Reading a nanobody interface with a DUF4085 family protein

The target is a bacterial DUF4085 family protein, or possibly one domain of it: MINRIYQNKLGVTKFNKYFSYLKDIRDEIDPYIYEFFSDERKYQLRGEKTLHDSWIQDFKISRELKTVENTNSSIELRLLLADWENVLILNYYDAFFEKIPLEIFDEQHLQNDLLVHELQWDQQTKRYRHIICFDNDVDLVINFAAFKYSYINAKQI

The starting binder is a 124-residue nanobody: QVQLVESVGGLVQPGDSLRLSCAASGPDFDEYSFAWFRQVPGKEREFVSHIRASGRTKYADSVEGRFTISRDSAKRTVYLQMNTLAPEDTAAYYCAASEGYIRRPREPSYYTSWGQGTLVTVSS

Backbone model:
Amino acid sequence: MINRIYQNKLGVTKFNKYFSYLKDIRDEIDPYIYEFFSDERKYQLRGEKTLHDSWIQDFKISRELKTVENTNSSIELRLLLADWENVLILNYYDAFFEKIPLEIFDEQHLQNDLLVHELQWDQQTKRYRHIICFDNDVDLVINFAAFKYSYINAKQI
Amino acid sequence: QVQLVESVGGLVQPGDSLRLSCAASGPDFDEYSFAWFRQVPGKEREFVSHIRASGRTKYADSVEGRFTISRDSAKRTVYLQMNTLAPEDTAAYYCAASEGYIRRPREPSYYTSWGQGTLVTVSS
């Protein structure tokens, strides 16, 4: 369900529509989220900050059951970056998976490479969607209200 | 557009090693993903190995641990090091490439450029 990141006729992935879209919604969304997703380094084929070619290291869903009407969930997604040295930790708050393929639980599918990812903003609900595409059609869609991230060294022992 | 030329293959004995190379001519070598496929007459092409622009690699189960794919930007060349060769490795080996991201790296139809192939024969 990526629709602003696209491949042209030669198969080259283009980001111009997507970064233009982010600029158009900049004043409507959280500046912290804007700064993460508008950073071109998060999309490069190589680099220390890119999500490209990362693997899912693990993820955790935490749920608070406060009342029948008011259930909060958070998702933590850990990505082992392509350099094999760093982990990007993505924390999504008031969040749920809109799409999580069953194949993600197969050990071999945890080694699928992240290809591209896209932020979408829904002005009416005031919610975000993070669409994350891996190779072999393994895709995640996370709906969320708030977001944090951090980079850590995977060899911190 | 990238053009691909494989090295000469060879005839080897079981247990031998052989290294194939694939010279990639054209601009933007670092923007390409590369793969090796192989084909035995009468059978479909079989995925062997893939290397992304980042250097991330994938292998078919039948060759993992024995074969190594690598790339050298300075020489604009992709390699396949084949160790512990067995008669079942006998095939025509093809280098393949595509610019940018490949959604299904194990599928031949996702590659836009192909070498002409080189024969590797492992005697029985």

All structures and outcomes here come from computed models of the complex, and none is measured. Numbering is sequential along each chain, with no antibody scheme.

The site combines the target's acidic D53, D113, D135 and D137 with a more hydrophobic patch around L45, L115 and V116. The binder meets the acids with R52, R56 and K58 from CDR2 and R103 and R104 from CDR3, while its Y101 rests on the patch. Each round makes swaps in the binder and compares the variant with the current lead, the best design so far.

Round 1. Should we expect R103N to leave binding intact, or change it?

Result: It changes predicted binding for the better. In CDR3, R103 forms salt bridges with the target's D137 and D139. Asparagine gives these up but hydrogen bonds to D137 and to the backbone of N136 and D137, still resting on L115. A short amide may suit this stretch of backbone better than a long, flexible cation. The variant becomes the current lead.

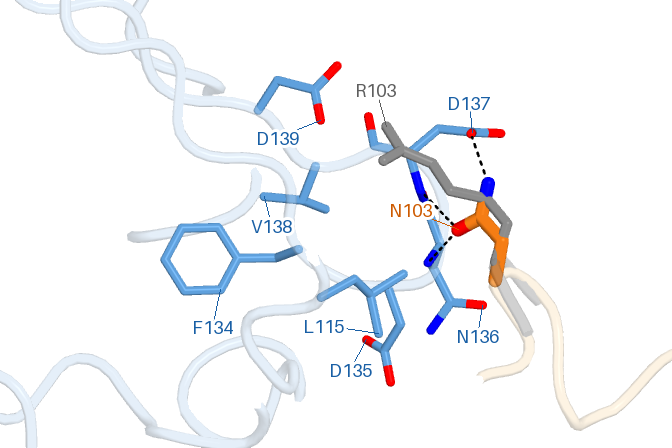
R103N beside target L115, N136, D137 and D139, with the old side chain gray, the new one orange and target residues blue. Here and below, any dashes link polar atoms that lie close in one sampled model; some don't hold up in repeat predictions, and the text doesn't count them.

Round 2. Before S54N goes on the order sheet, does it hurt binding?

Result: Yes, predicted binding suffers. In CDR2, S54 hydrogen bonds to the target's D53, and asparagine also reaches D113. But the pose shifts: despite some new contacts, the binder's R52 and K58 lose salt bridges to target D135 and D113, respectively. Those losses may outweigh the gains. S54 stays.

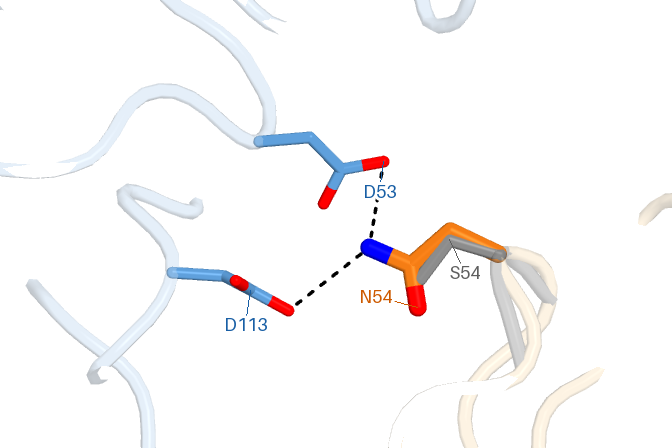
S54N near target D53 and D113, with the old binder laid onto the new pose.

Round 3. Is S54D+G100E+N103Y a favourable change?

Result: No, it is predicted to be highly unfavourable, and the complex cannot be modelled reliably. The swaps add acids at CDR2 position 54 and CDR3 position 100, where glycine only grazes target L45, and replace the hydrogen-bonding N103 with a bulky ring. Their effects cannot be separated here, and none is kept.

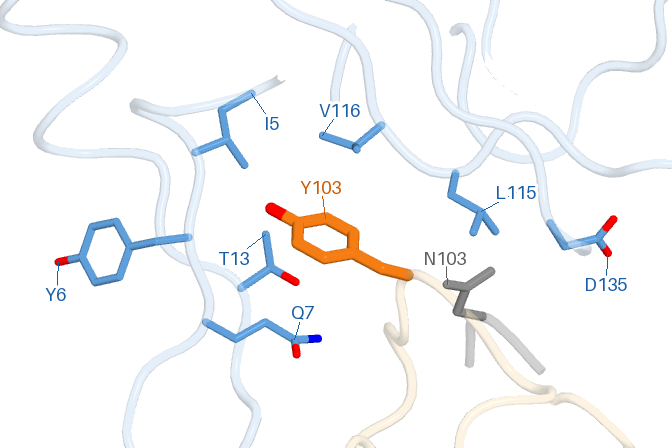
N103Y with target residues including T13, L115, V116 and D135.

Round 4. Does S54D alone bind more tightly than the current lead?

Result: No, predicted binding is far weaker, again without a dependable pose. Aspartate puts a negative charge where serine hydrogen bonds to the target's D53, so repulsion is a likely cause. This swap could by itself account for round 3, and it is dropped.

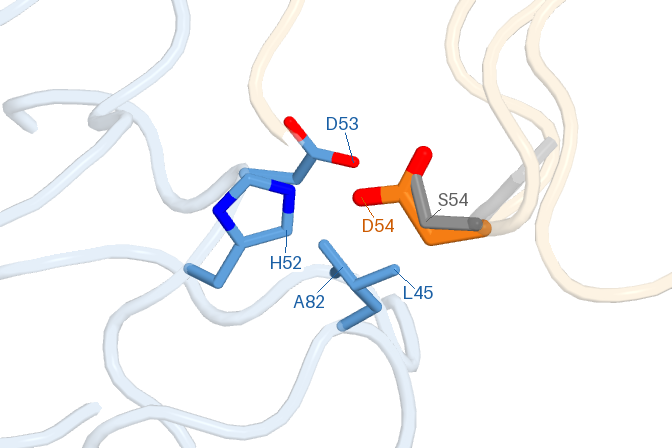
S54D near target L45, H52, D53 and A82, with the variant laid onto the earlier design's pose.

Round 5. Does Y101F damage binding?

Result: It doesn't; predicted binding improves. The CDR3 tyrosine hydrogen bonds to target T13 and lies against T13, H52 and L115. Phenylalanine loses that bond but extends its packing to L45 and V116, suggesting that a snug ring matters more here than that particular hydrogen bond. F101 joins N103 in the current lead.

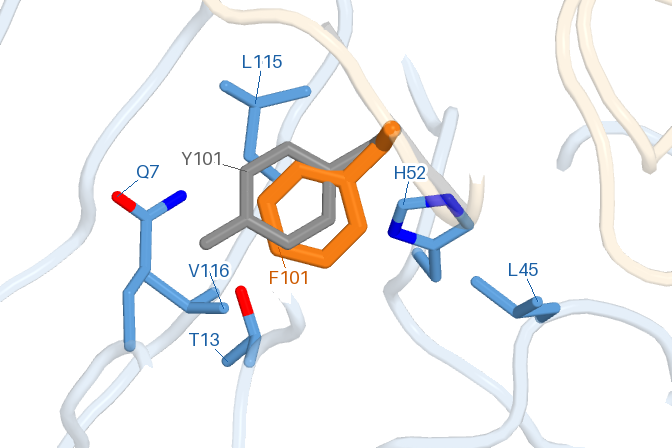
Y101F among target T13, L45, H52, L115 and V116.

Round 6. Will E99A leave binding intact, or change it?

Result: It changes predicted binding much for the worse. E99 in CDR3 leans on the target's V12, which alanine hardly reaches. The pose moves, and although other contacts form, the binder's F101 leaves target L115 and its R56 leaves W55. The longer side chain may help seat the binder, so E99 stays.

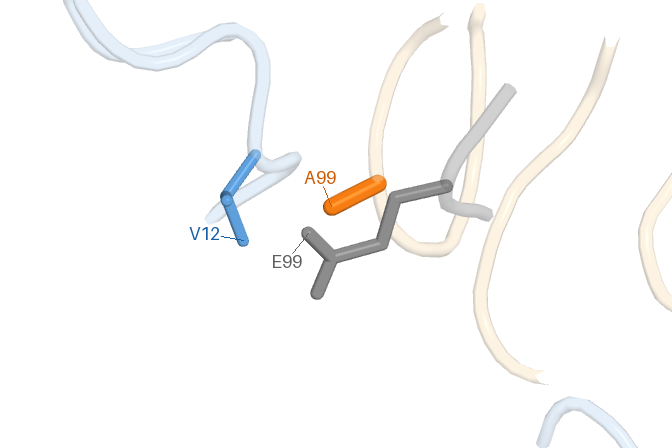
E99A beside target V12.

Round 7. Before we order S54N+N103R+P105H, does it hurt binding?

Result: Yes, predicted binding suffers badly, and no trustworthy pose emerges. The variant alters the contact with target D53, removes the amide that bonds to N136 and D137, and replaces a CDR3 proline that only brushes D135 and N136. No single swap can be blamed from this round, and all are set aside.

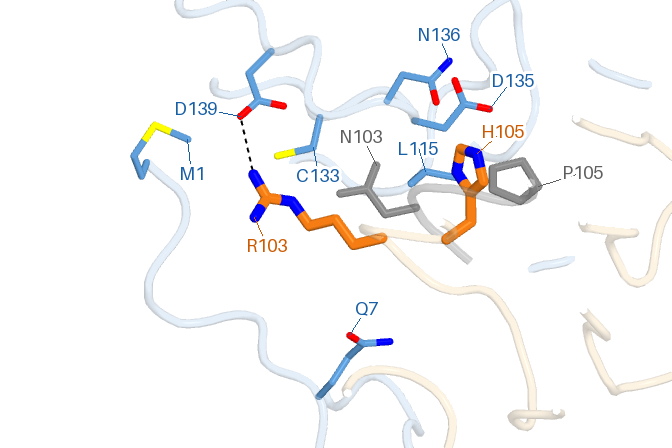
N103R and P105H near target L115, C133, D135, N136 and D139.

Round 8. Could N103R on its own be favourable?

Result: No, it is strongly unfavourable in the prediction. Arginine regains its salt bridges to target D137 and D139 but loses the amide's hydrogen bonds, and the binder's neighbouring R104 comes away from N136. As in round 1, close hydrogen bonding seems worth more here than complementary charge. N103 stays.

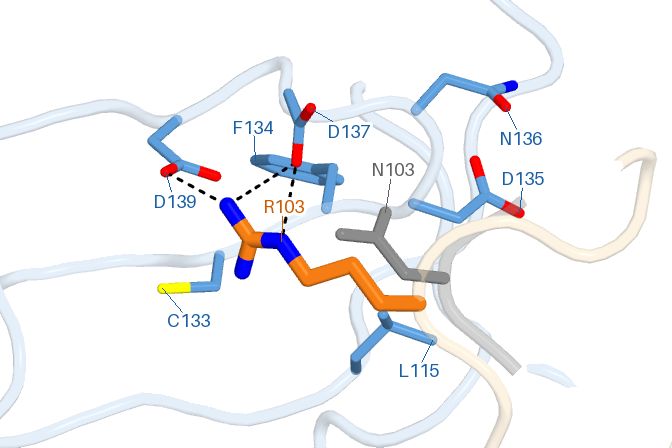
N103R beside target L115, C133, N136, D137 and D139.

Round 9. Does D30R+R52L+R104N bind more tightly than the current lead?

Result: No, it is expected to bind far more weakly, and its placement is uncertain. R52L removes the charge that pairs with target D53, D113 and D135, R104N removes the one that pairs with D137, and D30R brings a cation near target R46. Any of these could contribute, and none is carried forward.

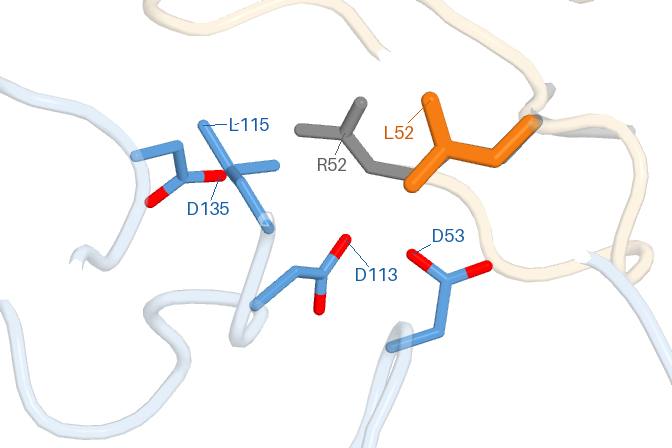
R52L among target D53, D113, L115 and D135.

Round 10. Does S54N damage binding now that the current lead carries F101?

Result: It does; predicted binding falls sharply. With no reliable pose, the contacts cannot explain why. Serine's hydrogen bond to target D53 is one that asparagine can also make, yet this swap has now lost in two backgrounds. The current lead stands.

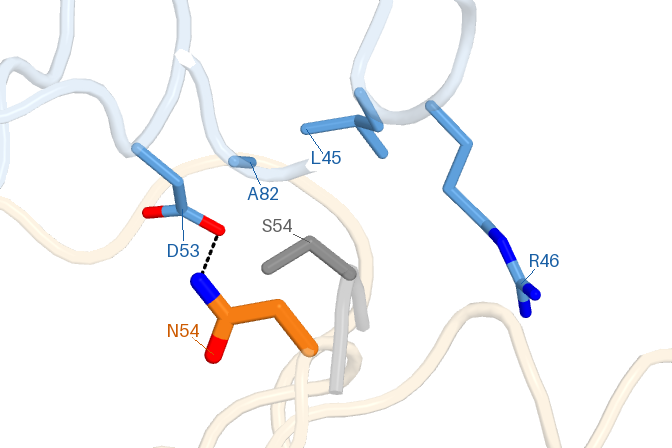
S54N near target L45, R46, D53 and A82.

Round 11. Should R104Y leave binding intact, or change it?

Result: It leaves predicted binding about the same. R104 in CDR3 touches target N136 and forms a salt bridge with D137. Tyrosine lies against both and hydrogen bonds to D137, which apparently makes up for the lost charge. With no clear gain, R104 stays.

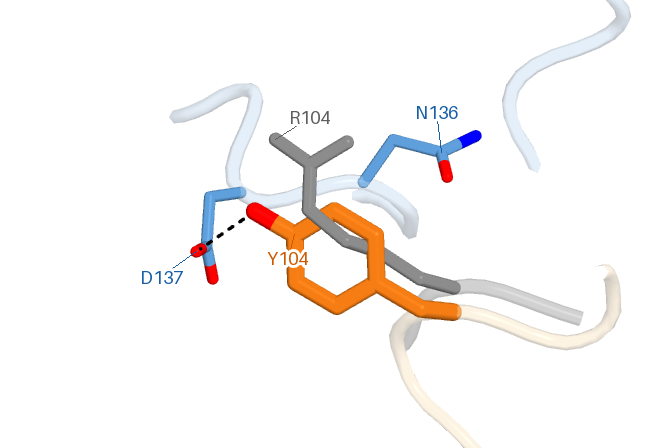
R104Y beside target N136 and D137.

Round 12. If D30L goes on the order sheet, does binding suffer?

Result: Yes, the predicted loss is large. D30 in CDR1 makes a backbone hydrogen bond to target R46, whereas leucine scarcely meets that residue, and a new contact between the binder's F101 and target F15 does not compensate. Aspartate may hold the loop in position or suit the nearby positive charge. It is retained.

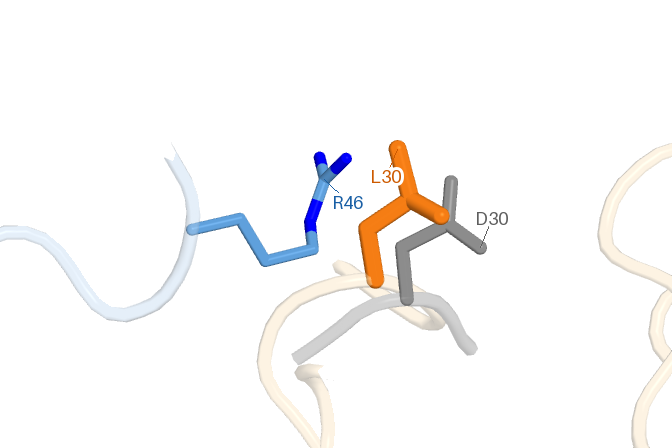
D30L beside target R46.

Round 13. Would you call F101V a favourable change?

Result: No, the model finds it very unfavourable. Valine keeps target L115 and gains a backbone hydrogen bond to Q7, but loses T13, L45, H52 and V116. The binder's K58 also loses its bond to the target's Q111 backbone. Valine is hydrophobic but probably too small to span this patch, and F101 stays.

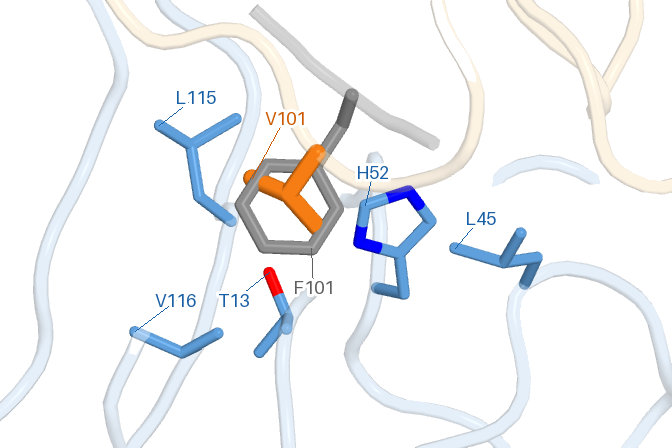
F101V among target T13, L45, H52, L115 and V116.

Round 14. Does the F101S variant bind more tightly than the current lead?

Result: No, predicted binding is much weaker, with no convincing pose. Small, polar serine has little surface to offer the target's L45, L115 and V116. Together with valine, it points to a need for a large ring here, and it is discarded.

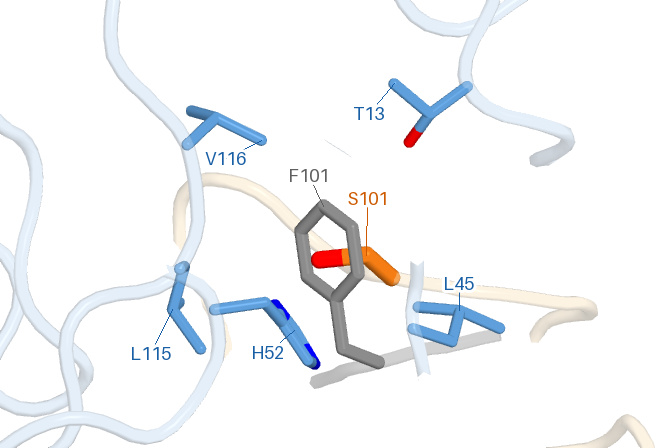
F101S with target T13, L45, H52, L115 and V116.

Round 15. Does S33A+S54N+F101Y damage binding?

Result: It doesn't; predicted binding improves, and this becomes the current lead. Y101 trades target L115 for F15 and hydrogen bonds to the backbone of Y43. N54 keeps the bond to target D53, while CDR1 position 33 has no persistent contact before or after. The binder's E99 gains hydrogen bonds to target T13, and its E31 settles against L45.

N54 has lost on its own, and tyrosine has lost to phenylalanine, so their value seems to depend on context. S33A might adjust how the loops sit, but no variant isolates it.

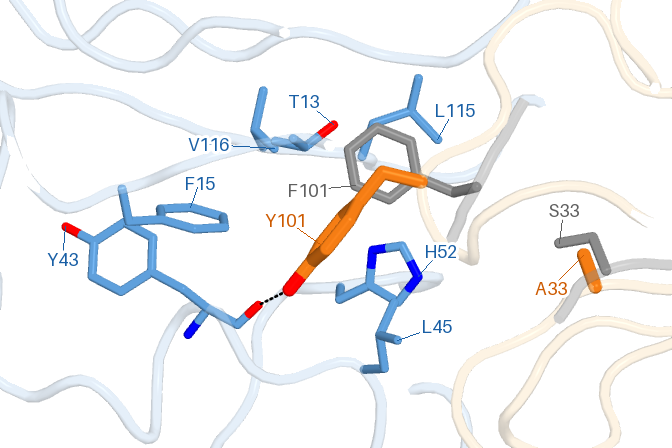
F101Y and S33A, with target residues including T13, F15, Y43, L45 and H52.

Round 16. Should we expect P105H+Y110K to leave binding intact, or change it?

Result: It changes predicted binding greatly for the better. P105 only rests on target D135, whereas histidine hydrogen bonds to it. The binder's R104 adds a backbone bond to D135 and packs against D137, though its R52 loses the salt bridge to D135. Position 110, also in CDR3, makes no lasting contact, but lysine's charge may suit this acidic site. The credit cannot be divided, and both swaps enter the current lead.

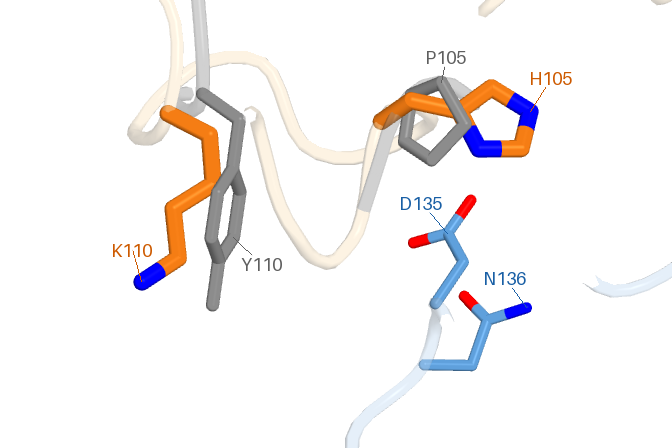
P105H and Y110K, with target D135 and N136.

Round 17. Before we order D30P+N54L+Y101F, does it hurt binding?

Result: Yes, predicted binding suffers. P30 loses the backbone bond to target R46, L54 exchanges the bond to D53 for packing against R46 and A82, and F101 keeps the ring's contacts but loses the bond to Y43. The binder's R52 regains its salt bridge to target D135, but the lost hydrogen bonds together may cost more. None of these swaps is kept.

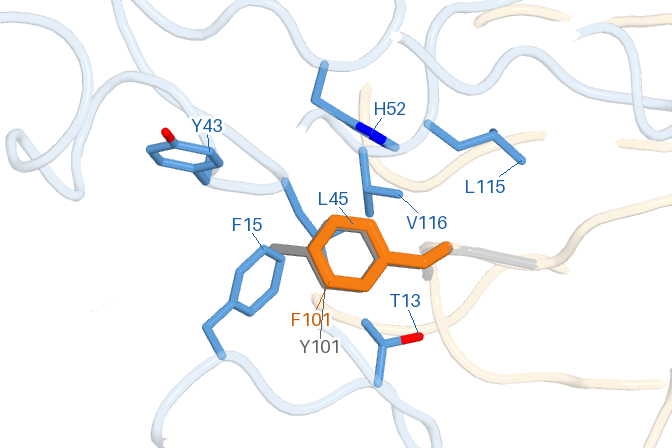
Y101F among target T13, F15, Y43, L45, H52 and V116.

The best design overall comes from round 16 and carries S33A+S54N+R103N+P105H+Y110K. It is predicted to bind far better than the start, with a confidently modelled interface. Its sequence is: QVQLVESVGGLVQPGDSLRLSCAASGPDFDEYAFAWFRQVPGKEREFVSHIRANGRTKYADSVEGRFTISRDSAKRTVYLQMNTLAPEDTAAYYCAASEGYINRHREPSKYTSWGQGTLVTVSS

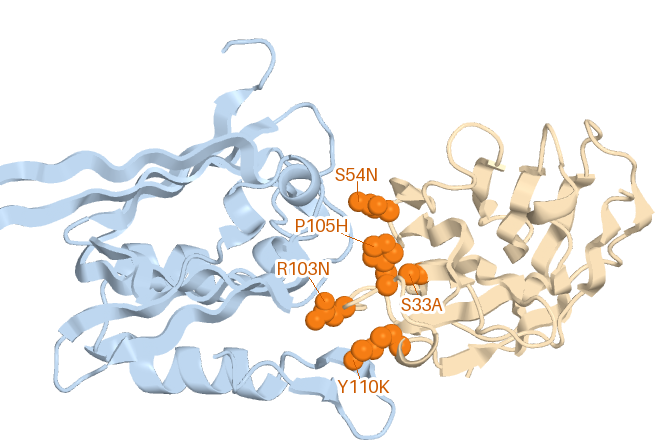
The final complex, with the target pale blue, the binder pale orange and side chains that differ from the start as orange spheres.

The predictions favour an aromatic ring at binder position 101, spread over target T13, L45, H52 and V116. Phenylalanine or tyrosine can serve, depending on the other residues, while valine and serine fare badly. Nearby, they favour keeping E99 against target V12 and T13, and D30 beside R46.

Around target D53 and D113, the best models keep the binder's positive R52, R56 and K58, although none is tested alone. Position 54 suits a small, neutral hydrogen-bond donor: serine, or asparagine in combination with A33 and Y101. Avoid aspartate there.

Along target D135 to D137, the predictions favour close hydrogen bonding: asparagine over arginine at binder position 103, arginine or tyrosine at 104, and histidine at 105 when paired with K110. Even on this acidic surface, an extra salt bridge is not necessarily a gain.